# Mutational analysis of a nanobody modelled against NosL

The target was the copper chaperone NosL from Cytophagales, or possibly one domain of it. The binding site consisted mostly of loops, with a helical edge.

Target sequence: MKYPINLSIFILIFLFSCTPKPQPINYGEDGCHYCKMTIVDSRYAAEAVTSKSKVYKFDAVECLLNFINENGDTEFSLKLISPFDSEGLTSAESCVYLRTPELPSPMGEYLNGLSDHEFAEELQEKHGGEIYTWNELLKKFGSLPEMNIN

Starting nanobody: QVQLVESGGGLVQAGGSLRLSCAASESIDSLNSMGWFRQAPGPEREFVATIIIKIDLTYYRNSVKGRFTISRDNAKNTVYLQMNNMKPEDTAVYYCAADKQAPGPGGRLQIYWGQGTQVTVSS

Here is the predicted structure of the unmutated complex.
């Protein structure tokens, strides 16, 4: 009696349906879901993936933050940024965020996601500003101190 | 309105060198940053190198670090990309970009692009 061939197909179906996956950001073509601007600069870009595998792309960390805060009932499996200091999308939770007027962001909140925490501290020491964790930004965004520009 | 004009593109053999230039229509000291992006055939544009003017900070894409050098000449309002030890995967249209913060507190960055210059690396 031969075993059914369907076991291999069954395993493949489970593998494909179990993991929400990010999509690459097509710079110069993709639009920010929140502010509607074209996403052109990888130093500031962000992405969210829902538990249902829907992908939303953003041109700035502040757009991702605003989107999450306005969609509090949505389950997000991935929250990703393209860090200022490195290539590719990485976990927003693993980065730190330097807010400084010396590093302007596309939407004017001066938020810069950095994957190298030591480098972020070096920049802060040299140029000023405040470093936030992702969780601090989620709690405080909208009540951050105003930035003096000069 | 910042205008950017690239020059220096062309054909080079693998292992060779090219230098790209980008002349800005205003003083680069009035800009936040200048840099280079590239687009191979297809929709994807990728970061290559940038210099943040005010703090003289340079960044490089990992695949070009140690081979490419961004520099500036303020007197000529020009930024350069020196590309050494070039590889076929460096083949792309290279775009100069600059950003400038809009006036006032929390001003948005405005991004300006050149028209691009073709760089082709043959094996």
């Amino acid at each position: 009696m031969k075993y059914p061939i369907n076991l291999s197909i069954f395993i493949l179906i489970f593998l494909f349906s179990c993991t929400p996956k990010p999509q690459p950001i097509n710079y110069g073509e993709d639009g920010c879901h929140y502010c509607k601007m074209t996403i052109v600069d990888s130093r500031y870009a962000a992405e969210a993936v829902t538990s249902k595998s829907k992908v939303y792309k953003f041109d700035a960390v502040e757009c991702l933050l605003n989107f999450i805060n306005e969609n509090g009932d949505t389950e997000f499996s991935l929250k990703l940024i393209s860090p200022f200091d490195s290539e590719g999308l990485t976990s927003a939770e693993s980065c730190v965020y330097l807010r400084t007027p010396e590093l302007p962001s596309p939407m004017g909140e001066y938020l810069n996601g950095l994957s190298d925490h030591e480098f972020a501290e070096e920049l802060q020491e040299k140029h000023g500003g405040e470093i936030y964790t992702w969780n601090e930004l989620l709690k405080k965004f909208g009540s951050l101190p105003e930035m003096n520009i000069n | 309105q910042v205008q950017l004009v690239e020059s220096g593109g062309g054909l080079v053999q693998a292992g060779g060198s090219l230098r790209l230039s980008c002349a800005a229509s205003e003083s680069i000291d009035s800009l936040n940053s200048m840099g280079w992006f590239r687009q191979a055939p297809g929709p994807e544009r990728e970061f290559v190198a940038t210099i943040i003017i005010k703090i003289d900070l340079t960044y490089y894409r990992n695949s070009v670090k140690g081979r490419f050098t961004i520099s500036r000449d303020n007197a000529k309002n020009t930024v350069y990309l020196q590309m050494n030890n070039m590889k076929p995967e460096d083949t792309a249209v290279y775009y100069c970009a600059a950003d400038k913060q809009a006036p006032g507190p929390g001003g948005r960055l405005q991004i300006y692009w050149g028209q691009g210059t073709q760089v082709t690396v043959s094996s």

All structures and binding outcomes below were computed, and none was measured. Numbering is sequential along each chain rather than by an antibody scheme, and residues are the nanobody's unless assigned to the target. Each mutant was built from, and compared with, the best design so far, termed the parent.

## 1. Met34Val and Tyr59Leu

Met34 in CDR1 had no stable target contact, while Tyr59 in CDR2 lay against target Phe84 and Asp85. The mutant was predicted to bind far more strongly and became the parent. Val34 made no stable contact either, Leu59 kept only target Phe84, and framework Glu44 gained target Tyr27. Leucine may suit this hydrophobic neighbour, although neither mutation was tested alone.

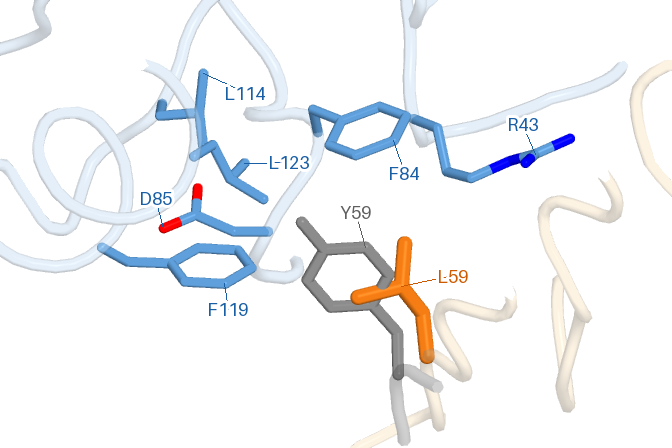
Tyr59Leu near target Phe84 and Asp85, with the old side chain gray, the new one orange and target residues blue. Here and below, any dashes link polar atoms that lie close in one sampled model; a bond that most other predictions lack is treated as absent in the text.

## 2. Lys54Gly, Leu57Gln and Ile111Trp

In CDR2, Lys54 formed a salt bridge with target Glu102 and Leu57 touched target Phe119; Ile111 in CDR3 met target Val40. Incorporating these mutations greatly reduced predicted affinity. No reliable complex emerged, so the lost charge, added polarity and extra bulk all remained possible causes.

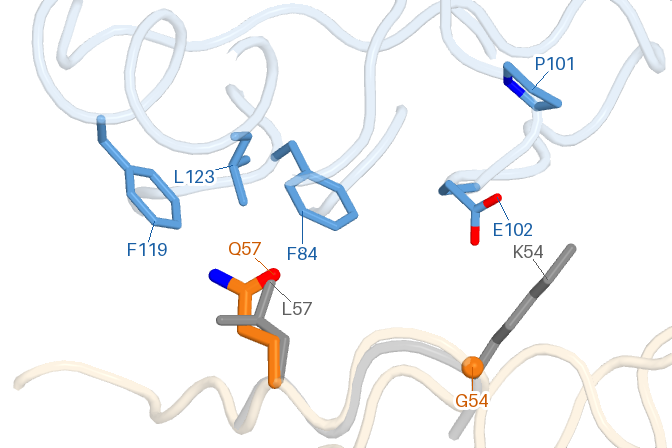
Leu57Gln and Lys54Gly laid onto the parent's pose, near target Glu102 and Phe119.

## 3. Leu57Gln and Gly106Gln

Leu57 rested on target Phe119, and Gly106 in CDR3 grazed target Met107 and Gly108. These changes left the modelled hold much looser, and the nanobody could not be placed with confidence. Glutamine may be too polar for the aromatic neighbour of position 57, or losing glycine may have restricted CDR3.

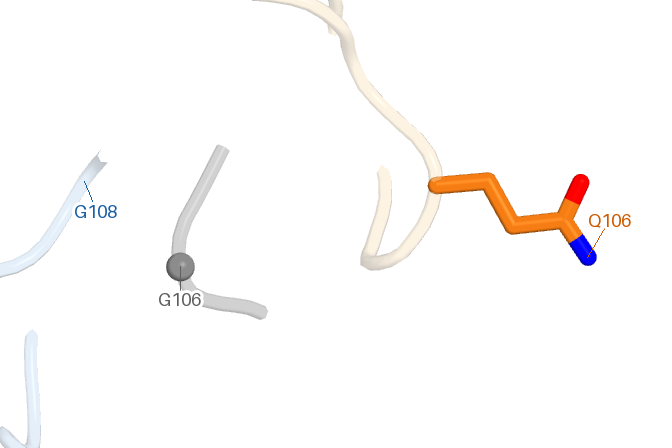
Gly106Gln laid onto the parent's pose, beside target Gly108.

## 4. Ile55Ser and Gly106Gln

Ile55 in CDR2 contacted target Leu103 and His127, whereas Gly106 only skirted the site. In this mutant, the predicted hold was far weaker. The nanobody bound in a different arrangement, with Ser55 hydrogen-bonded to the backbone of target Glu29 and Gln106 against target Arg43. Removing a hydrophobic anchor may have contributed.

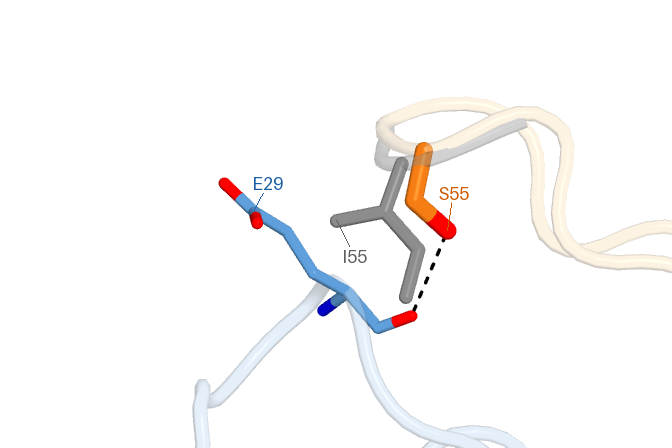
Ile55Ser near target Glu29, with the parent laid onto the new pose.

## 5. Asn32His, Ser33Met and Leu109Glu

In CDR1, Asn32 touched target Pro104 and Ser33 brushed target Arg43. Leu109 in CDR3 lay along target Pro104, Ser105 and Pro106, sharing a backbone hydrogen bond with the last. With these mutations, the nanobody was predicted to underperform the parent badly. No dependable placement was found, leaving the cause unresolved.

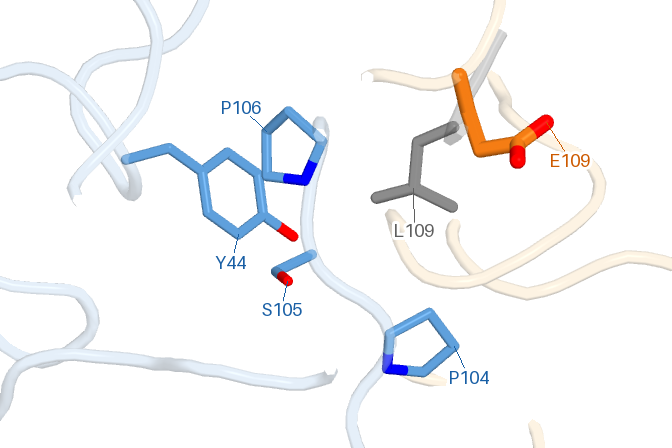
Leu109Glu laid onto the parent's pose, near target Tyr44, Pro104 and Pro106.

## 6. Asn32Lys and Leu109Ile

Asn32 and Leu109 both touched target Pro104. The mutant was predicted to bind far less strongly than the parent. Lys32 made only glancing contacts, and Ile109 stayed against the target loop but lost the backbone hydrogen bond to target Pro106. Isoleucine branches close to the main chain, which may have disturbed that pairing.

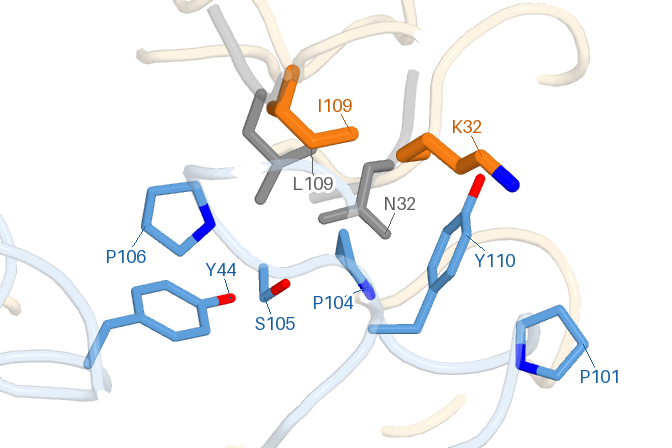
Leu109Ile and Asn32Lys near target Pro104, Pro106 and Tyr110.

## 7. Asn32Phe, Ile55Leu and Arg108Trp

Asn32 met target Pro104, Ile55 met target Leu103 and His127, and Arg108 in CDR3 lay on target Met107. The mutations sharply lowered predicted affinity. Leu55 kept its partners, while Phe32 added target Leu103 and Trp108 added target Gly108. However, Leu109 lost its backbone hydrogen bond, suggesting that the larger residues displaced CDR3.

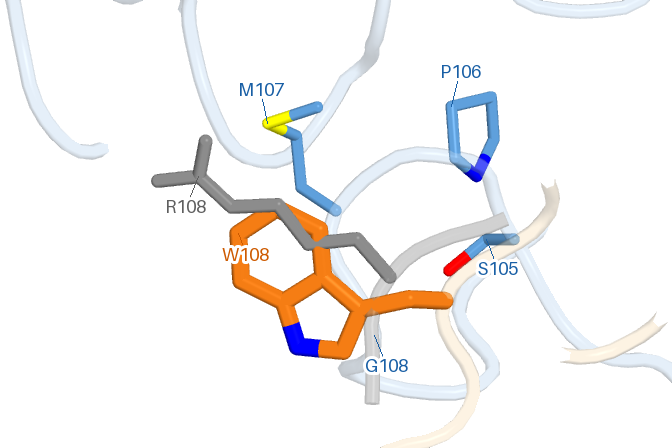
Arg108Trp beside target Met107 and Gly108.

## 8. Thr50Gln, Lys54Asn and Leu109Ile

Thr50 in CDR2 touched target Arg43, Lys54 paired with target Glu102, and Leu109 bonded to target Pro106. The effect on the computed hold was a marked loosening. No credible complex was obtained, so the contacts offered no explanation, although Leu109Ile had also featured in mutant 6.

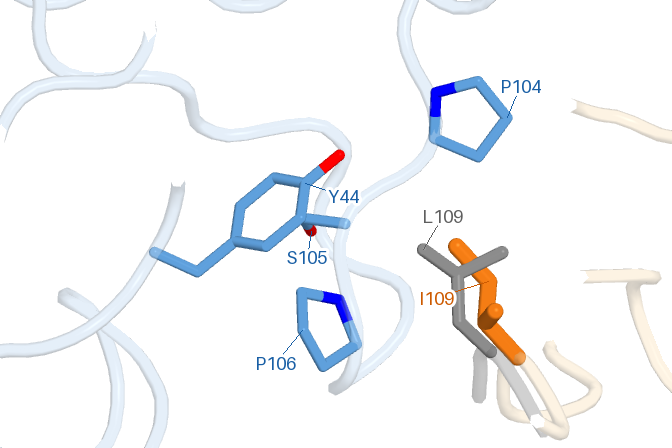
Leu109Ile near target Tyr44, Pro104 and Pro106.

## 9. Leu57Phe and Ile111Val

Leu57 and Ile111 made hydrophobic contacts with target Phe119 and Val40, respectively. The mutant's predicted hold was weaker. Phe57 retained its partner, but the shorter Val111 did not, and the Lys54 salt bridge disappeared. The bulkier ring may have shifted CDR2.

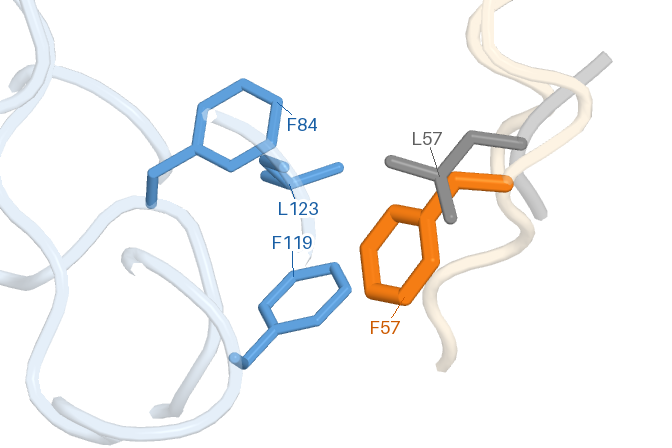
Leu57Phe near target Phe84, Phe119 and Leu123.

## 10. Ile55Leu and Gly107Asp

Ile55 sat against target Leu103 and His127, while Gly107 in CDR3 brushed target Gly108. With both mutations in place, the nanobody appeared to fall far short of the parent in predicted binding. Leu55 kept its partners and added target Glu102, Asp107 had no stable contact, and Gln101 left target Pro104. These shifts did not clearly explain so large a loss.

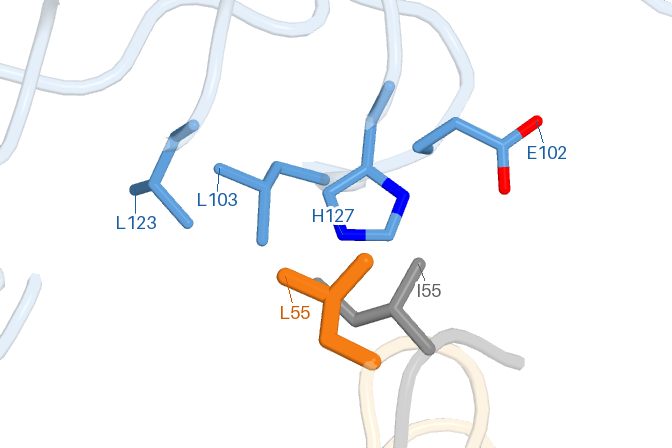
Ile55Leu near target Glu102, Leu103 and His127.

## 11. Leu109Met and Ile111Val

Leu109 ran along the target loop from Pro104 to Pro106, and Ile111 touched target Val40. The mutant was predicted to bind about as strongly as the parent, which was retained. Flexible Met109 preserved the backbone hydrogen bond and also reached target Tyr44. Val111 again lost its contact, suggesting that this was dispensable or compensated here.

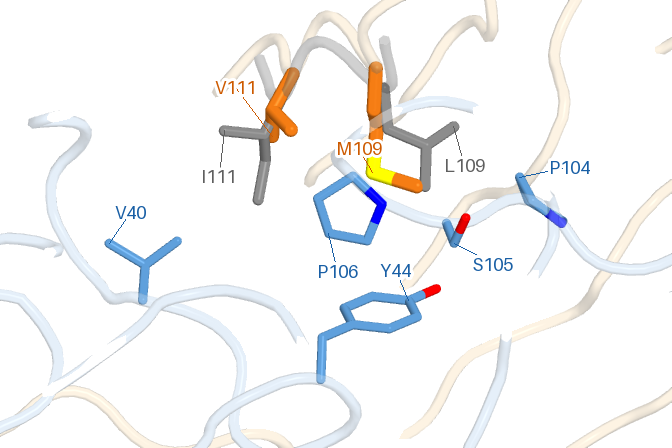
Leu109Met and Ile111Val near target Val40, Tyr44 and Pro106.

## 12. Ile55Val and Gly107Ala

Ile55 contacted target Leu103 and His127, and Gly107 lightly touched target Gly108. These mutations reduced predicted affinity severely. Val55 exchanged target Leu103 for target Glu102, Ala107 remained peripheral, and Gln101 again left target Pro104. Position 55 may be sensitive to shape, although it was never changed alone.

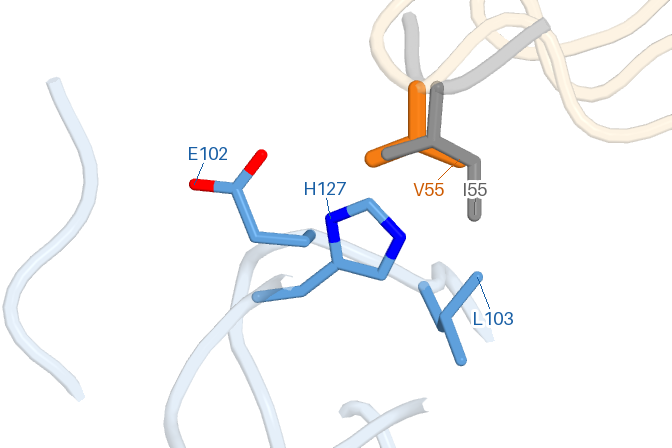
Ile55Val near target Glu102, Leu103 and His127.

## 13. Leu109Pro and Ile111Gly

Leu109 supplied side-chain and backbone contacts around target Pro106, while Ile111 covered target Val40. The modelled hold became much looser. Pro109 touched only target Pro106, without the hydrogen bond, and Gly111 had no stable partner. Proline lacks an amide hydrogen and constrains the backbone, which plausibly disrupted the pairing.

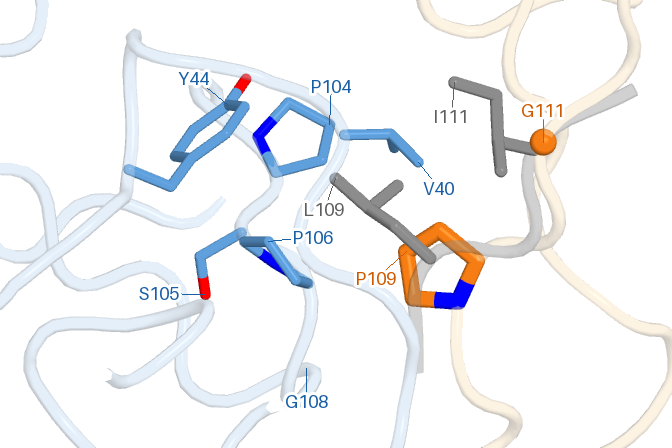
Leu109Pro and Ile111Gly near target Val40, Pro104 and Pro106.

## 14. Ile52Tyr and Leu109Arg

Ile52 in CDR2 touched target Phe84, and Leu109 lay along the target's Pro104–Pro106 loop. In this mutant the predicted hold was stronger, and it became the parent. Tyr52 contacted target Phe84 and Leu103 and hydrogen-bonded to target Arg43 and Tyr44. Arg109 kept the backbone bond and formed a salt bridge with target Asp41, despite approaching the like charge of target Arg43. Either set of polar contacts could explain the gain.

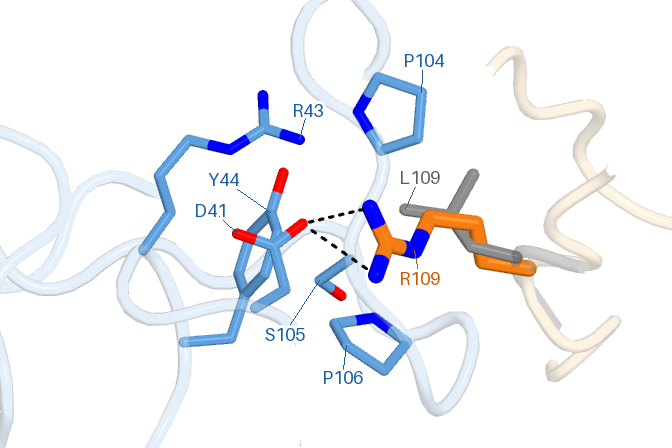
Leu109Arg near target Asp41, Arg43, Tyr44 and Pro106.

## 15. Ala102Arg, Gly107Gln and Arg109Gln

In CDR3, Ala102 had no stable partner, Gly107 grazed target Met107 and Gly108, and Arg109 paired with target Asp41. With these mutations, the nanobody was predicted to outbind the parent and replaced it. Arg102 reached target Pro101 and Ile149, Gln107 stayed peripheral, and Pro103 gained contacts with target Gly108 and Tyr110. Gln109 kept the backbone bond but not the salt bridge. Broader contact and relief of repulsion from target Arg43 may both have helped.

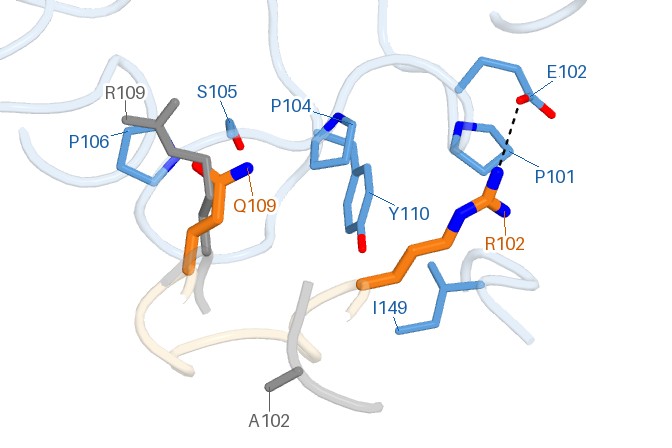
Arg109Gln and Ala102Arg near target Pro101, Pro106 and Ile149.

## 16. Tyr52His and Pro103Leu

Tyr52 hydrogen-bonded to target Arg43 and Tyr44, while Pro103 in CDR3 rested on target Gly108 and Tyr110. The mutant was predicted to bind far less strongly than the parent. His52 kept the hydrophobic contacts but neither hydrogen bond, probably being too short. Leu103 retained only a backbone bond to target Tyr110, and Arg102 left target Ile149, so a change in CDR3 shape may have contributed.

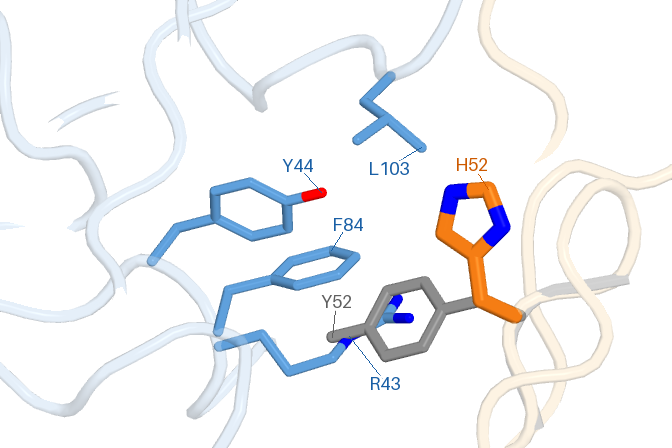
Tyr52His near target Arg43, Tyr44, Phe84 and Leu103, with the parent laid onto the new pose.

## What the predictions favor

Mutant 15 was the best design, with a confidently modelled interface and far stronger predicted binding than the starting nanobody. It carried Met34Val, Ile52Tyr, Tyr59Leu, Ala102Arg, Gly107Gln and Leu109Gln.

Final sequence: QVQLVESGGGLVQAGGSLRLSCAASESIDSLNSVGWFRQAPGPEREFVATIYIKIDLTLYRNSVKGRFTISRDNAKNTVYLQMNNMKPEDTAVYYCAADKQRPGPGQRQQIYWGQGTQVTVSS

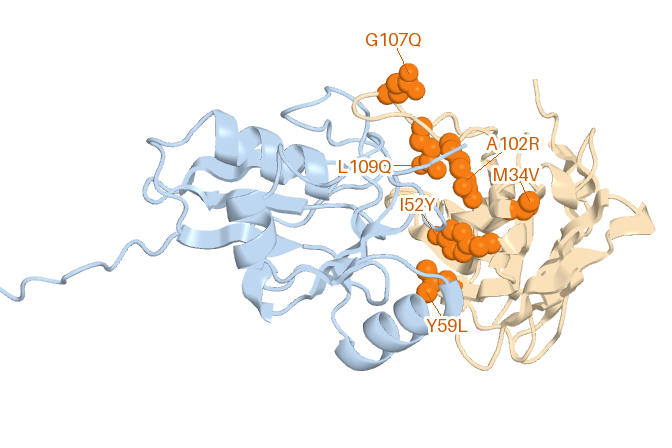
The final complex, with the target pale blue, the nanobody pale orange and the side chains that differ from the start as orange spheres.

Because mutations came in groups, individual preferences remain inferences. In CDR2, the predictions favored tyrosine at 52, offering a ring to target Phe84 and Leu103 and a hydroxyl to target Arg43 and Tyr44. They also favored aliphatic residues around it: Ile55 at target His127, Leu57 by the helix bearing target Phe119 and Leu123, and Leu59 at target Phe84. Framework residues extended the interface to target Tyr27, Asp41 and Glu87.

In CDR3, the predictions favored Arg102 reaching target Pro101 and Ile149, Pro103 against target Tyr110, and a flexible residue at 109 that preserved the backbone bond to target Pro106. Methionine, arginine and glutamine all did so. Isoleucine, proline and glutamate at 109 appeared only in much poorer mutants, the last perhaps repelled by target Asp41. The predictions likewise argued against enlarging Asn32 or replacing Lys54, Ile55, Leu57 or Gly106, since every mutant that did so fared worse.